# Editing a nanobody against the sigma factor SigE

The target is SigE, an ECF RNA polymerase sigma factor from Parabacteroides, and the sequence used here may be just one domain of it. The site is a mostly helical surface where acidic side chains lie beside hydrophobic residues and threonines.

Target sequence: MPAYHDNESDTDVLKDFSEILFSNEETIPSPETEYLRSLVWTELEIALAELPPEQQEIFELTELDGILVKEISKTTGVSVNTLLSRKHYAVEHLRKRLAGLYQDILYS

Starting nanobody: QVQLVESGGGLVQAGGSLRLSCAASGFDFSIRIMAWYRQAPGKEREWVAAIGGRSGVTKYADSVKGRFTISRDNAKNTVYLQMNSLKPEDTAVYYCYVLLRNDYWGQGTQVTVSA

Computed backbone of the complex, before any changes:
């Protein structure tokens, strides 16, 4: 089976799902939009729960709460490099898990 | 609304111990990073210790390492600072802090260590 090209990178998949999850209030909800948001949110929650606690924590604080890595480093005493490494592994895991959902949506 | 209420401060002789408590409300305590800071008169507020929410990982300033222990009780929404082998230089107002989008601080509790 020819694989789709990896030019659909982690950032593209995560960006698409971020737009689904965090669309602004100007969008009038529809049953289809609400179902899609619920599906993506459920998959994100499951994937996050699969991560080691340290990786789940850094992803949530930076990506969901918008807290800067340097502020987390200052507050926790953990180095920026360690936090970035944890975030890298979390993003890699989420990309793989959400890419499966993305393929299911596209080819189902 | 976010509230942090410190207690347990007081006057103690050098070599003594105190346990500070910080009761938290208004946010999901179990997943949030909590920290203790302190501010001596005429000095900048300084970081003392932190504890991860999900991770539970603890870290300490070098000046208190081995003497202070941070812990949390998620059932009581409370973070603690056990302070042992206290020194006069530990005299300060101690503040509880939660890492959210905005800075949230408690009102502080005074710790005074006499020689």
């Amino acid at each position: 089976m020819p694989a789709y090209h990896d030019n659909e990178s982690d950032t593209d998949v995560l960006k698409d799902f971020s737009e689904i999850l965090f669309s602004n209030e100007e969008t009038i909800p529809s049953p289809e939009t609400e179902y899609l948001r619920s599906l993506v949110w459920t998959e994100l929650e499951i994937a996050l729960a699969e991560l080691p606690p340290e990786q789940q924590e850094i992803f949530e604080l930076t990506e969901l709460d918008g807290i800067l890595v340097k502020e987390i480093s200052k507050t926790t005493g953990v180095s920026v490099n360690t936090l970035l490494s944890r975030k890298h592994y979390a993003v890699e895991h989420l990309r793989k898990r959400l890419a499966g959902l993305y393929q299911d949506i596209l080819y189902s | 609304q976010v509230q942090l209420v410190e207690s347990g401060g007081g006057l103690v002789q050098a070599g003594g111990s105190l346990r500070l408590s910080c009761a938290a409300s208004g946010f999901d305590f179990s997943i949030r990073i909590m920290a203790w800071y302190r501010q001596a008169p005429g000095k900048e507020r300084e970081w003392v210790a932190a504890i991860g929410g999900r991770s539970g990982v603890t870290k300490y300033a070098d000046s208190v390492k081995g003497r202070f222990t941070i812990s949390r009780d998620n059932a009581k929404n409370t973070v603690y600072l056990q302070m042992n082998s206290l020194k006069p230089e530990d005299t300060a107002v101690y503040y509880c802090y939660v890492l959210l989008r905005n800075d949230y601080w408690g009102q502080g509790t005074q710790v005074t260590v006499s020689a």

None of these nanobodies has been made or assayed, so every structure and binding outcome is a prediction. Residues are numbered sequentially along each chain, without an antibody numbering scheme.

In the starting model, the nanobody's CDR2 loop meets SigE's Glu54, Glu57 and Glu60, while CDR1 and CDR3 reach the target's Asp65 and neighboring hydrophobic residues. Framework Trp47 lies against SigE's Thr75 to Gly77 stretch. Every edit is in the nanobody, and each design is built from and compared with the best design so far.

## Ile31 to Ser and Ser55 to Gly

Ile31 in CDR1 only grazes SigE's Glu57, while Ser55 in CDR2 hydrogen-bonds to that glutamate and rests against the target's Glu54. With serine at 31 and glycine at 55, computed binding goes down, and the complex cannot be modelled reliably. Losing the Ser55 hydroxyl is a plausible cause, but the two edits cannot be separated.

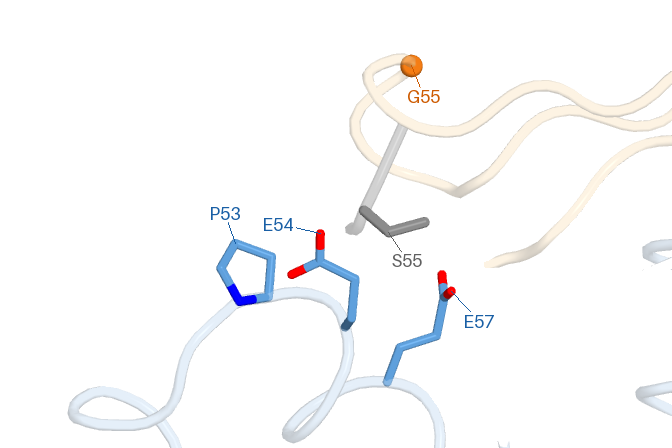
Ser55 to Gly, laid onto the earlier pose near SigE's Pro53, Glu54 and Glu57, with the old side chain gray, the new one orange and target residues blue. These views use one predicted model apiece and draw its polar contacts as dashes; the description keeps to bonds found in a majority of the models.

## Ser55 to Val

This design changes only Ser55, the hydrogen-bond partner of SigE's Glu57, to valine. Computed binding falls, leaving the nanobody's placement uncertain. Valine cannot donate a side-chain hydrogen bond, and it probably puts a branched, greasy group against a carboxylate that prefers a polar neighbor.

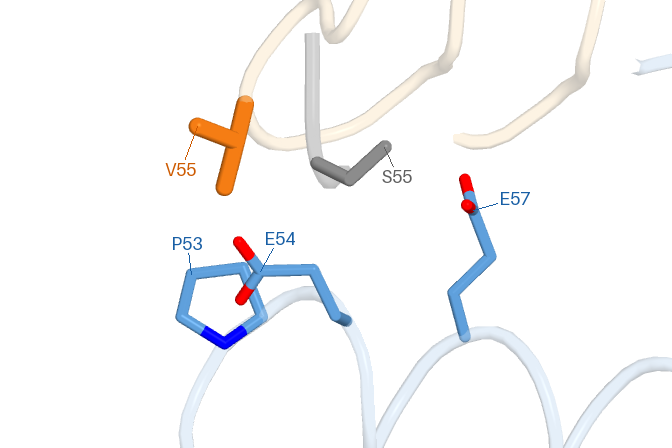
Ser55 to Val, overlaid on the earlier pose beside SigE's Pro53, Glu54 and Glu57.

## Gly52 to His

Gly52 in CDR2, which just brushes the target's Glu57, becomes histidine. The result is a drop in computed binding, with no dependable binding geometry. A ring may not fit where the loop runs so close to SigE.

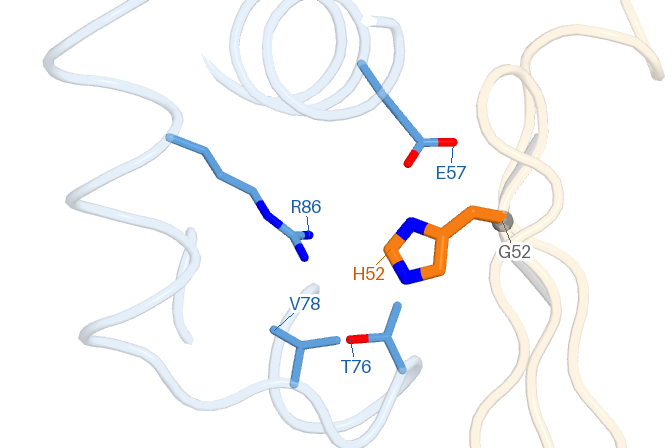
Gly52 to His, with SigE's Glu57, Thr76, Val78 and Arg86.

## Ser55 to Gly and Arg101 to Ala

Ser55 hydrogen-bonds to SigE's Glu57, and Arg101 in CDR3 to the backbone of SigE's Asp65. Shortening them to glycine and alanine sends computed binding down, and no clear pose emerges. Two polar attachments are probably weakened at once, though their separate costs are unknown.

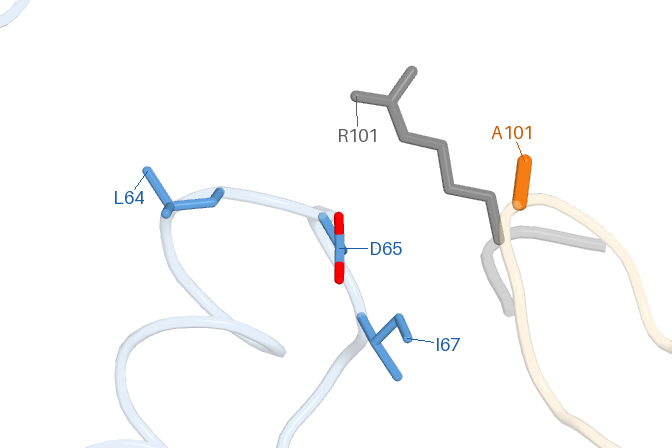
Arg101 to Ala, placed on the earlier pose near SigE's Leu64, Asp65 and Ile67.

## Asp103 to Gly

Asp103 in CDR3 has no persistent contact with SigE. When it becomes glycine, computed binding goes up, and this is now the best design so far.

Gly103 makes no lasting contact either. Elsewhere, the nanobody's Trp47 gains contact with SigE's Thr76 and its Leu99 with SigE's Glu71, while its Lys59 loses touch with Thr76. Removing a negative charge may suit this acidic site, or glycine may let CDR3 settle differently.

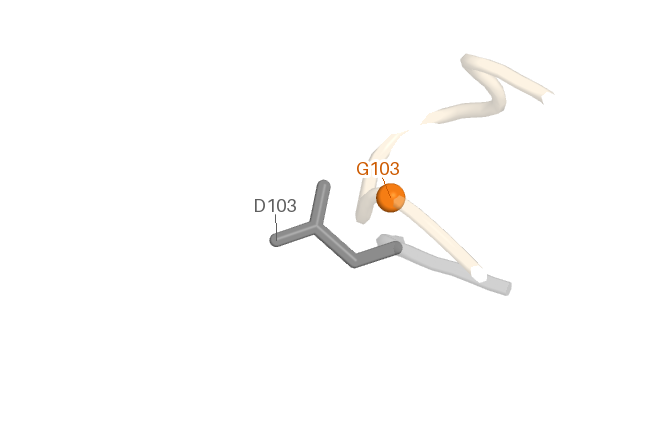
Asp103 to Gly, with no target residue near enough to be drawn.

## Ser55 to Lys and Leu100 to Asn

In the Gly103 design, Ser55 lies against SigE's Pro53 and Glu54 and still hydrogen-bonds to its Glu57. Leu100 in CDR3 lightly contacts the target's Ile67. With lysine at 55 and asparagine at 100, computed binding goes down sharply, and the pose becomes unreliable. Lysine complements the nearby charges but may be too long, while asparagine gives up hydrophobic character. Either could be responsible.

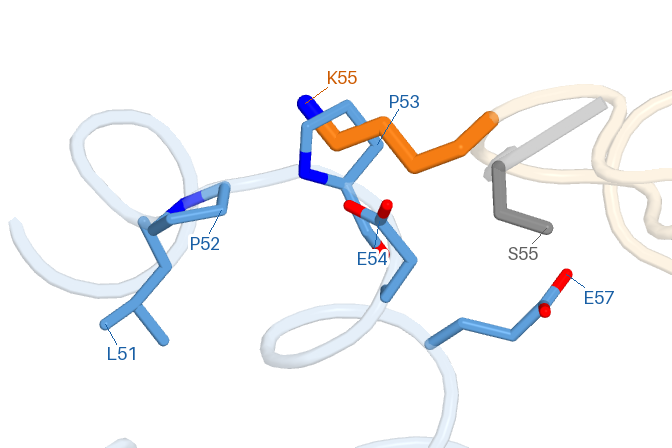
Ser55 to Lys, set on the earlier pose among SigE's Pro53, Glu54 and Glu57.

## Lys59 to Ile

Lys59 in CDR2, which leans on the target's Val78, becomes isoleucine. Computed binding drops steeply, without a trustworthy model of the complex. Isoleucine might seem a natural partner for valine, but its branched shape may fit less well than lysine's flexible chain, and it removes a positive charge near an acidic target.

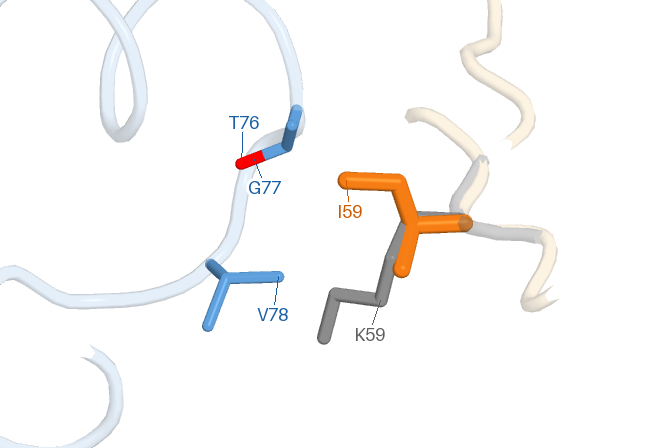
Lys59 to Ile, superimposed on the earlier pose by SigE's Thr76, Gly77 and Val78.

## Leu100 to Gly

Leu100, with its glancing contact to SigE's Ile67, is changed to glycine on its own. A large fall in computed binding follows, and the nanobody has no well-defined placement. So light a contact hardly explains this. The side chain may support the shape of CDR3, which glycine would make more flexible.

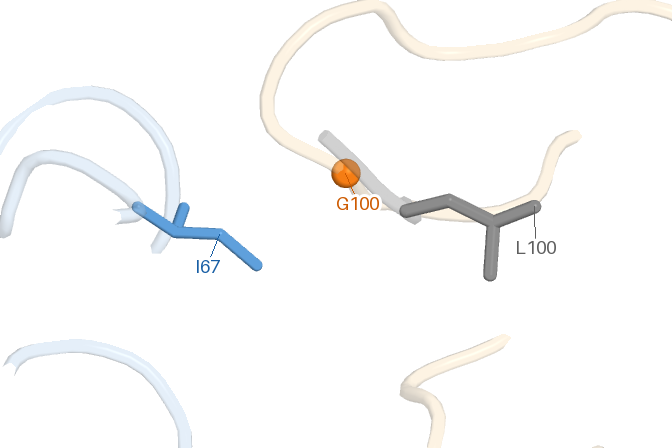
Leu100 to Gly, next to SigE's Ile67.

## Ile33 to Leu and Ala50 to Val

Ile33 in CDR1 sits against SigE's Leu61 and Thr76, and Ala50 in CDR2 meets the same threonine. Changing them to leucine and valine takes computed binding far down, with no credible pose. Both edits preserve hydrophobicity, so shape is the likelier problem: one moves a branch and the other adds bulk. Neither is tested alone.

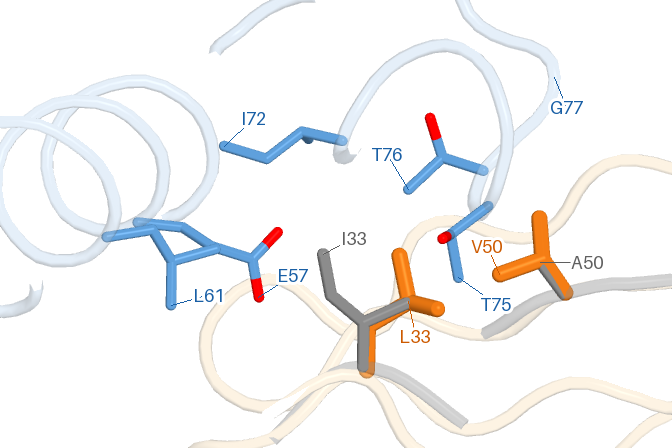
Ile33 to Leu and Ala50 to Val, laid onto the earlier pose near SigE's Leu61, Thr75 and Thr76.

## Thr58 to Ile

Thr58 in CDR2 makes no consistent contact with the target. With isoleucine here, computed binding rises, so the best design so far now carries both Ile58 and Gly103.

Ile58 also stays out of regular contact, but neighboring Lys59 regains its contact with SigE's Thr76. Isoleucine favors extended backbone conformations and may steady this stretch, an indirect effect that the contacts alone cannot establish.

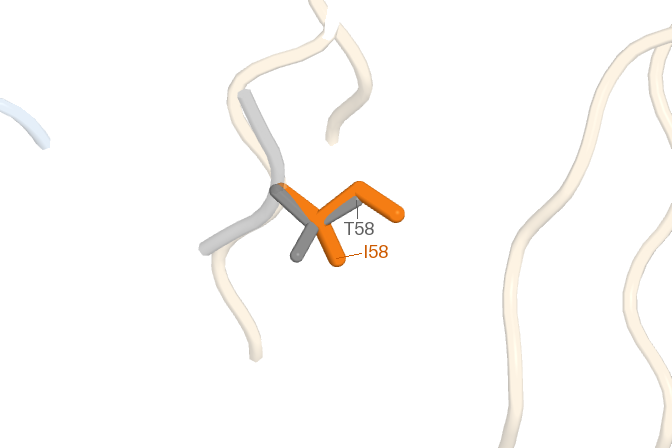
Thr58 to Ile, with no SigE residue close enough to show.

## Gly53 to Val

The backbone of Gly53 in CDR2 hydrogen-bonds to the target's Glu57. Substituting valine brings computed binding down heavily, and the binding mode is left unresolved. Glycine permits tight turns and close approaches, so valine probably distorts the loop or crowds the glutamate.

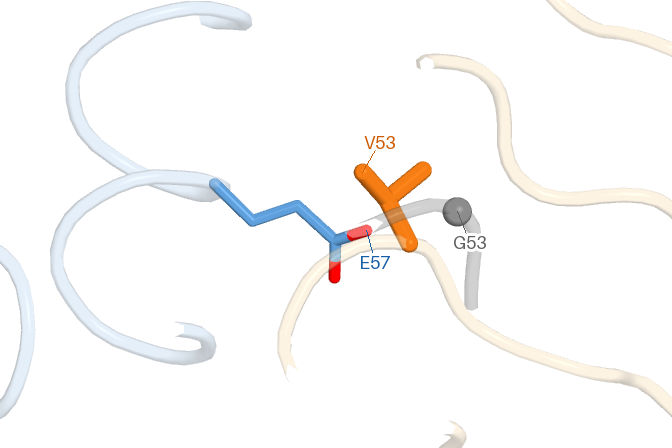
Gly53 to Val, overlaid on the earlier pose beside SigE's Glu57.

## Arg54 to Tyr

Arg54 in CDR2 lies along SigE's Gln56 and Glu60, forms a salt bridge with Glu60, and hydrogen-bonds through its backbone to SigE's Glu57. With tyrosine in its place, computed binding is much lower and no reliable pose is found. Tyrosine offers bulk but no positive charge, which points to the salt bridge as the likely loss.

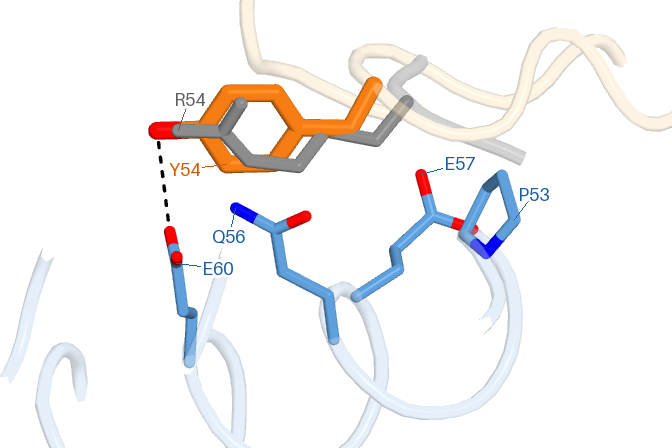
Arg54 to Tyr, with SigE's Pro53, Gln56, Glu57 and Glu60.

## Ser55 to Thr and Leu99 to Tyr

Ser55 now holds SigE's Glu57 through both backbone and side chain, and also touches its Glu54. Leu99 in CDR3 nestles among the target's Ile67, Glu71, Ile72 and Thr75. Threonine at 55 with tyrosine at 99 makes computed binding plunge, and the complex is poorly defined. Threonine keeps the hydroxyl but adds a branch, while tyrosine may overfill the leucine's niche. The pair does not reveal which matters more.

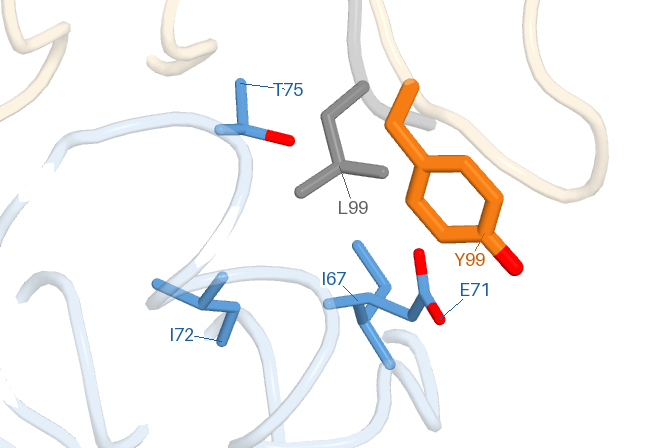
Leu99 to Tyr, placed on the earlier pose among SigE's Ile67, Glu71, Ile72 and Thr75.

## Arg54 to Gly and Leu100 to Gly

Arg54 supplies the salt bridge to SigE's Glu60, and Leu100 skims its Ile67. When both become glycine, computed binding goes down by a wide margin, with no settled pose. Losing the salt bridge probably hurts, but Leu100 to Gly has already caused a large fall alone, so this design says little about Arg54.

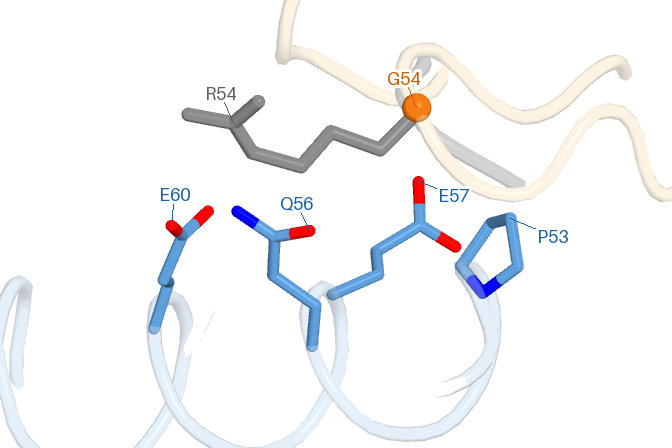
Arg54 to Gly, set on the earlier pose near SigE's Gln56, Glu57 and Glu60.

## Tyr97 to Arg

Tyr97, at the base of CDR3, rests against the target's Thr75 and is changed to arginine. Computed binding falls a long way, and the nanobody cannot be placed with confidence. Although SigE's Glu71 is nearby, a flexible charged chain apparently cannot replace the ring's flat packing surface.

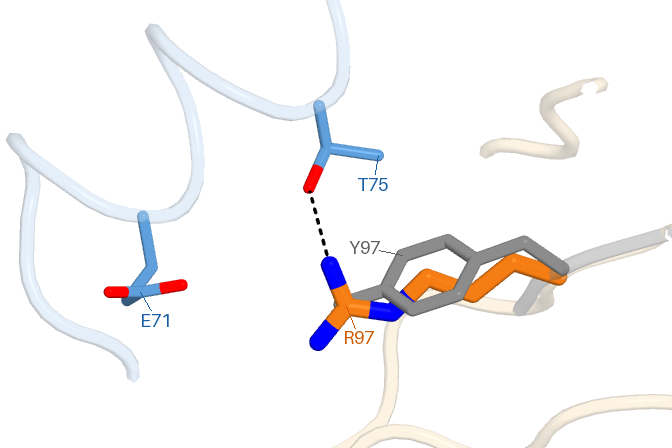
Tyr97 to Arg, beside SigE's Glu71 and Thr75.

## Leu100 to Gly, with Ile58 present

Leu100, still at the fringe of SigE's Ile67, is changed to glycine in the design carrying Ile58. Computed binding goes down sharply, again without a dependable pose. The agreement across two backgrounds strengthens the inference that CDR3 needs a side chain here.

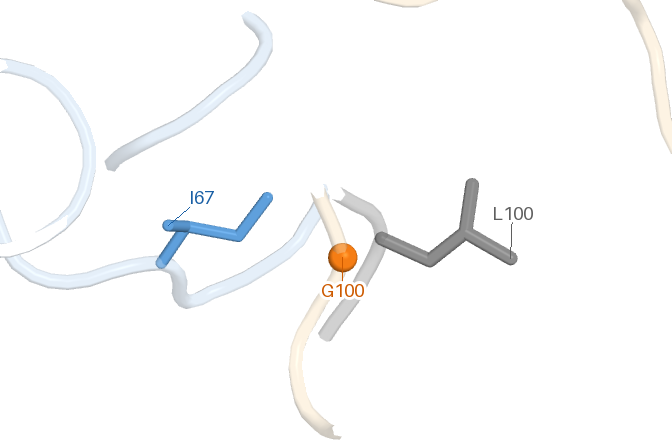
Leu100 to Gly, shown with the target's Ile67.

## Val57 to Glu and Leu100 to Met

The nanobody's Val57 in CDR2 only brushes SigE's Glu54 and Val78, and Leu100 does the same to SigE's Ile67. With glutamate at 57 and methionine at 100, computed binding goes up greatly, and both edits are kept.

The nanobody's new Glu57 forms a salt bridge with the target's Arg86, while Met100 retains the light touch on Ile67. The nanobody's Ile33 also gains contact with SigE's own Glu57, and Trp47 with SigE's Thr75. The salt bridge is an appealing explanation, and methionine may preserve leucine's support of the loop, but neither edit is isolated.

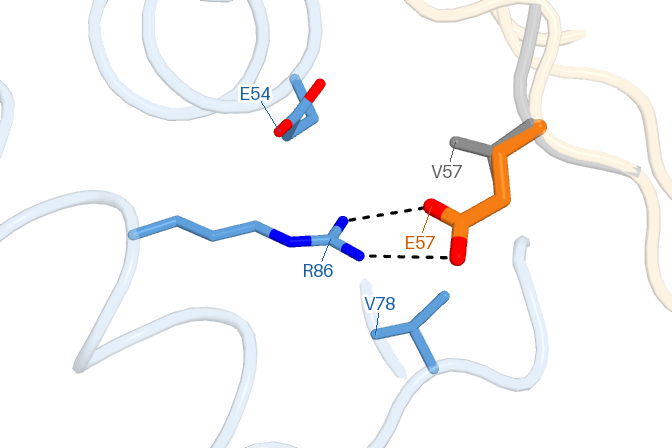
Val57 to Glu in the nanobody, with SigE's Glu54, Val78 and Arg86.

## The resulting nanobody

The best design overall combines Val57 to Glu, Thr58 to Ile, Leu100 to Met and Asp103 to Gly. Its computed binding is far above that of the start, and its interface is modelled with confidence.

Final nanobody: QVQLVESGGGLVQAGGSLRLSCAASGFDFSIRIMAWYRQAPGKEREWVAAIGGRSGEIKYADSVKGRFTISRDNAKNTVYLQMNSLKPEDTAVYYCYVLMRNGYWGQGTQVTVSA

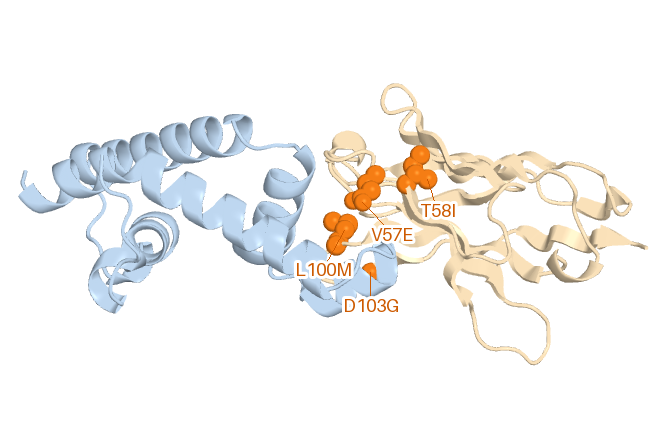
The whole final complex, with SigE pale blue, the nanobody pale orange and side chains that differ from the start as orange spheres.

## What SigE wants from a binder

The predictions favor a compact CDR2 wrapped around the target's Glu57. In the nanobody, that means glycines at 52 and 53 and a small hydrogen-bond donor, serine, at 55. They also favor charges matched to particular partners: nanobody Arg54 with SigE's Glu60, Arg32 with SigE's Asp65, and probably glutamate at 57 with SigE's Arg86. Arg32 is never edited, so its role rests on the modelled contact alone.

Across SigE's Leu61, Ile67, Ile72, Thr75 and Thr76, the models favor close packing by the nanobody's Ile33, Trp47, Ala50, Tyr97 and Leu99, with Lys59 reaching the target's Thr76 and Val78. Position 100 appears to need a sizeable hydrophobic side chain, leucine or methionine, despite its slight contact. Away from direct contact, Ile58 and Gly103 each improve computed binding.

The predictions argue against adding bulk at nanobody positions 52, 53 or 55, removing the charge at 54, or putting isoleucine at 59, arginine at 97 or glycine at 100. Even conservative swaps around the hydrophobic patch deserve caution, though they are tried only in combination with other edits.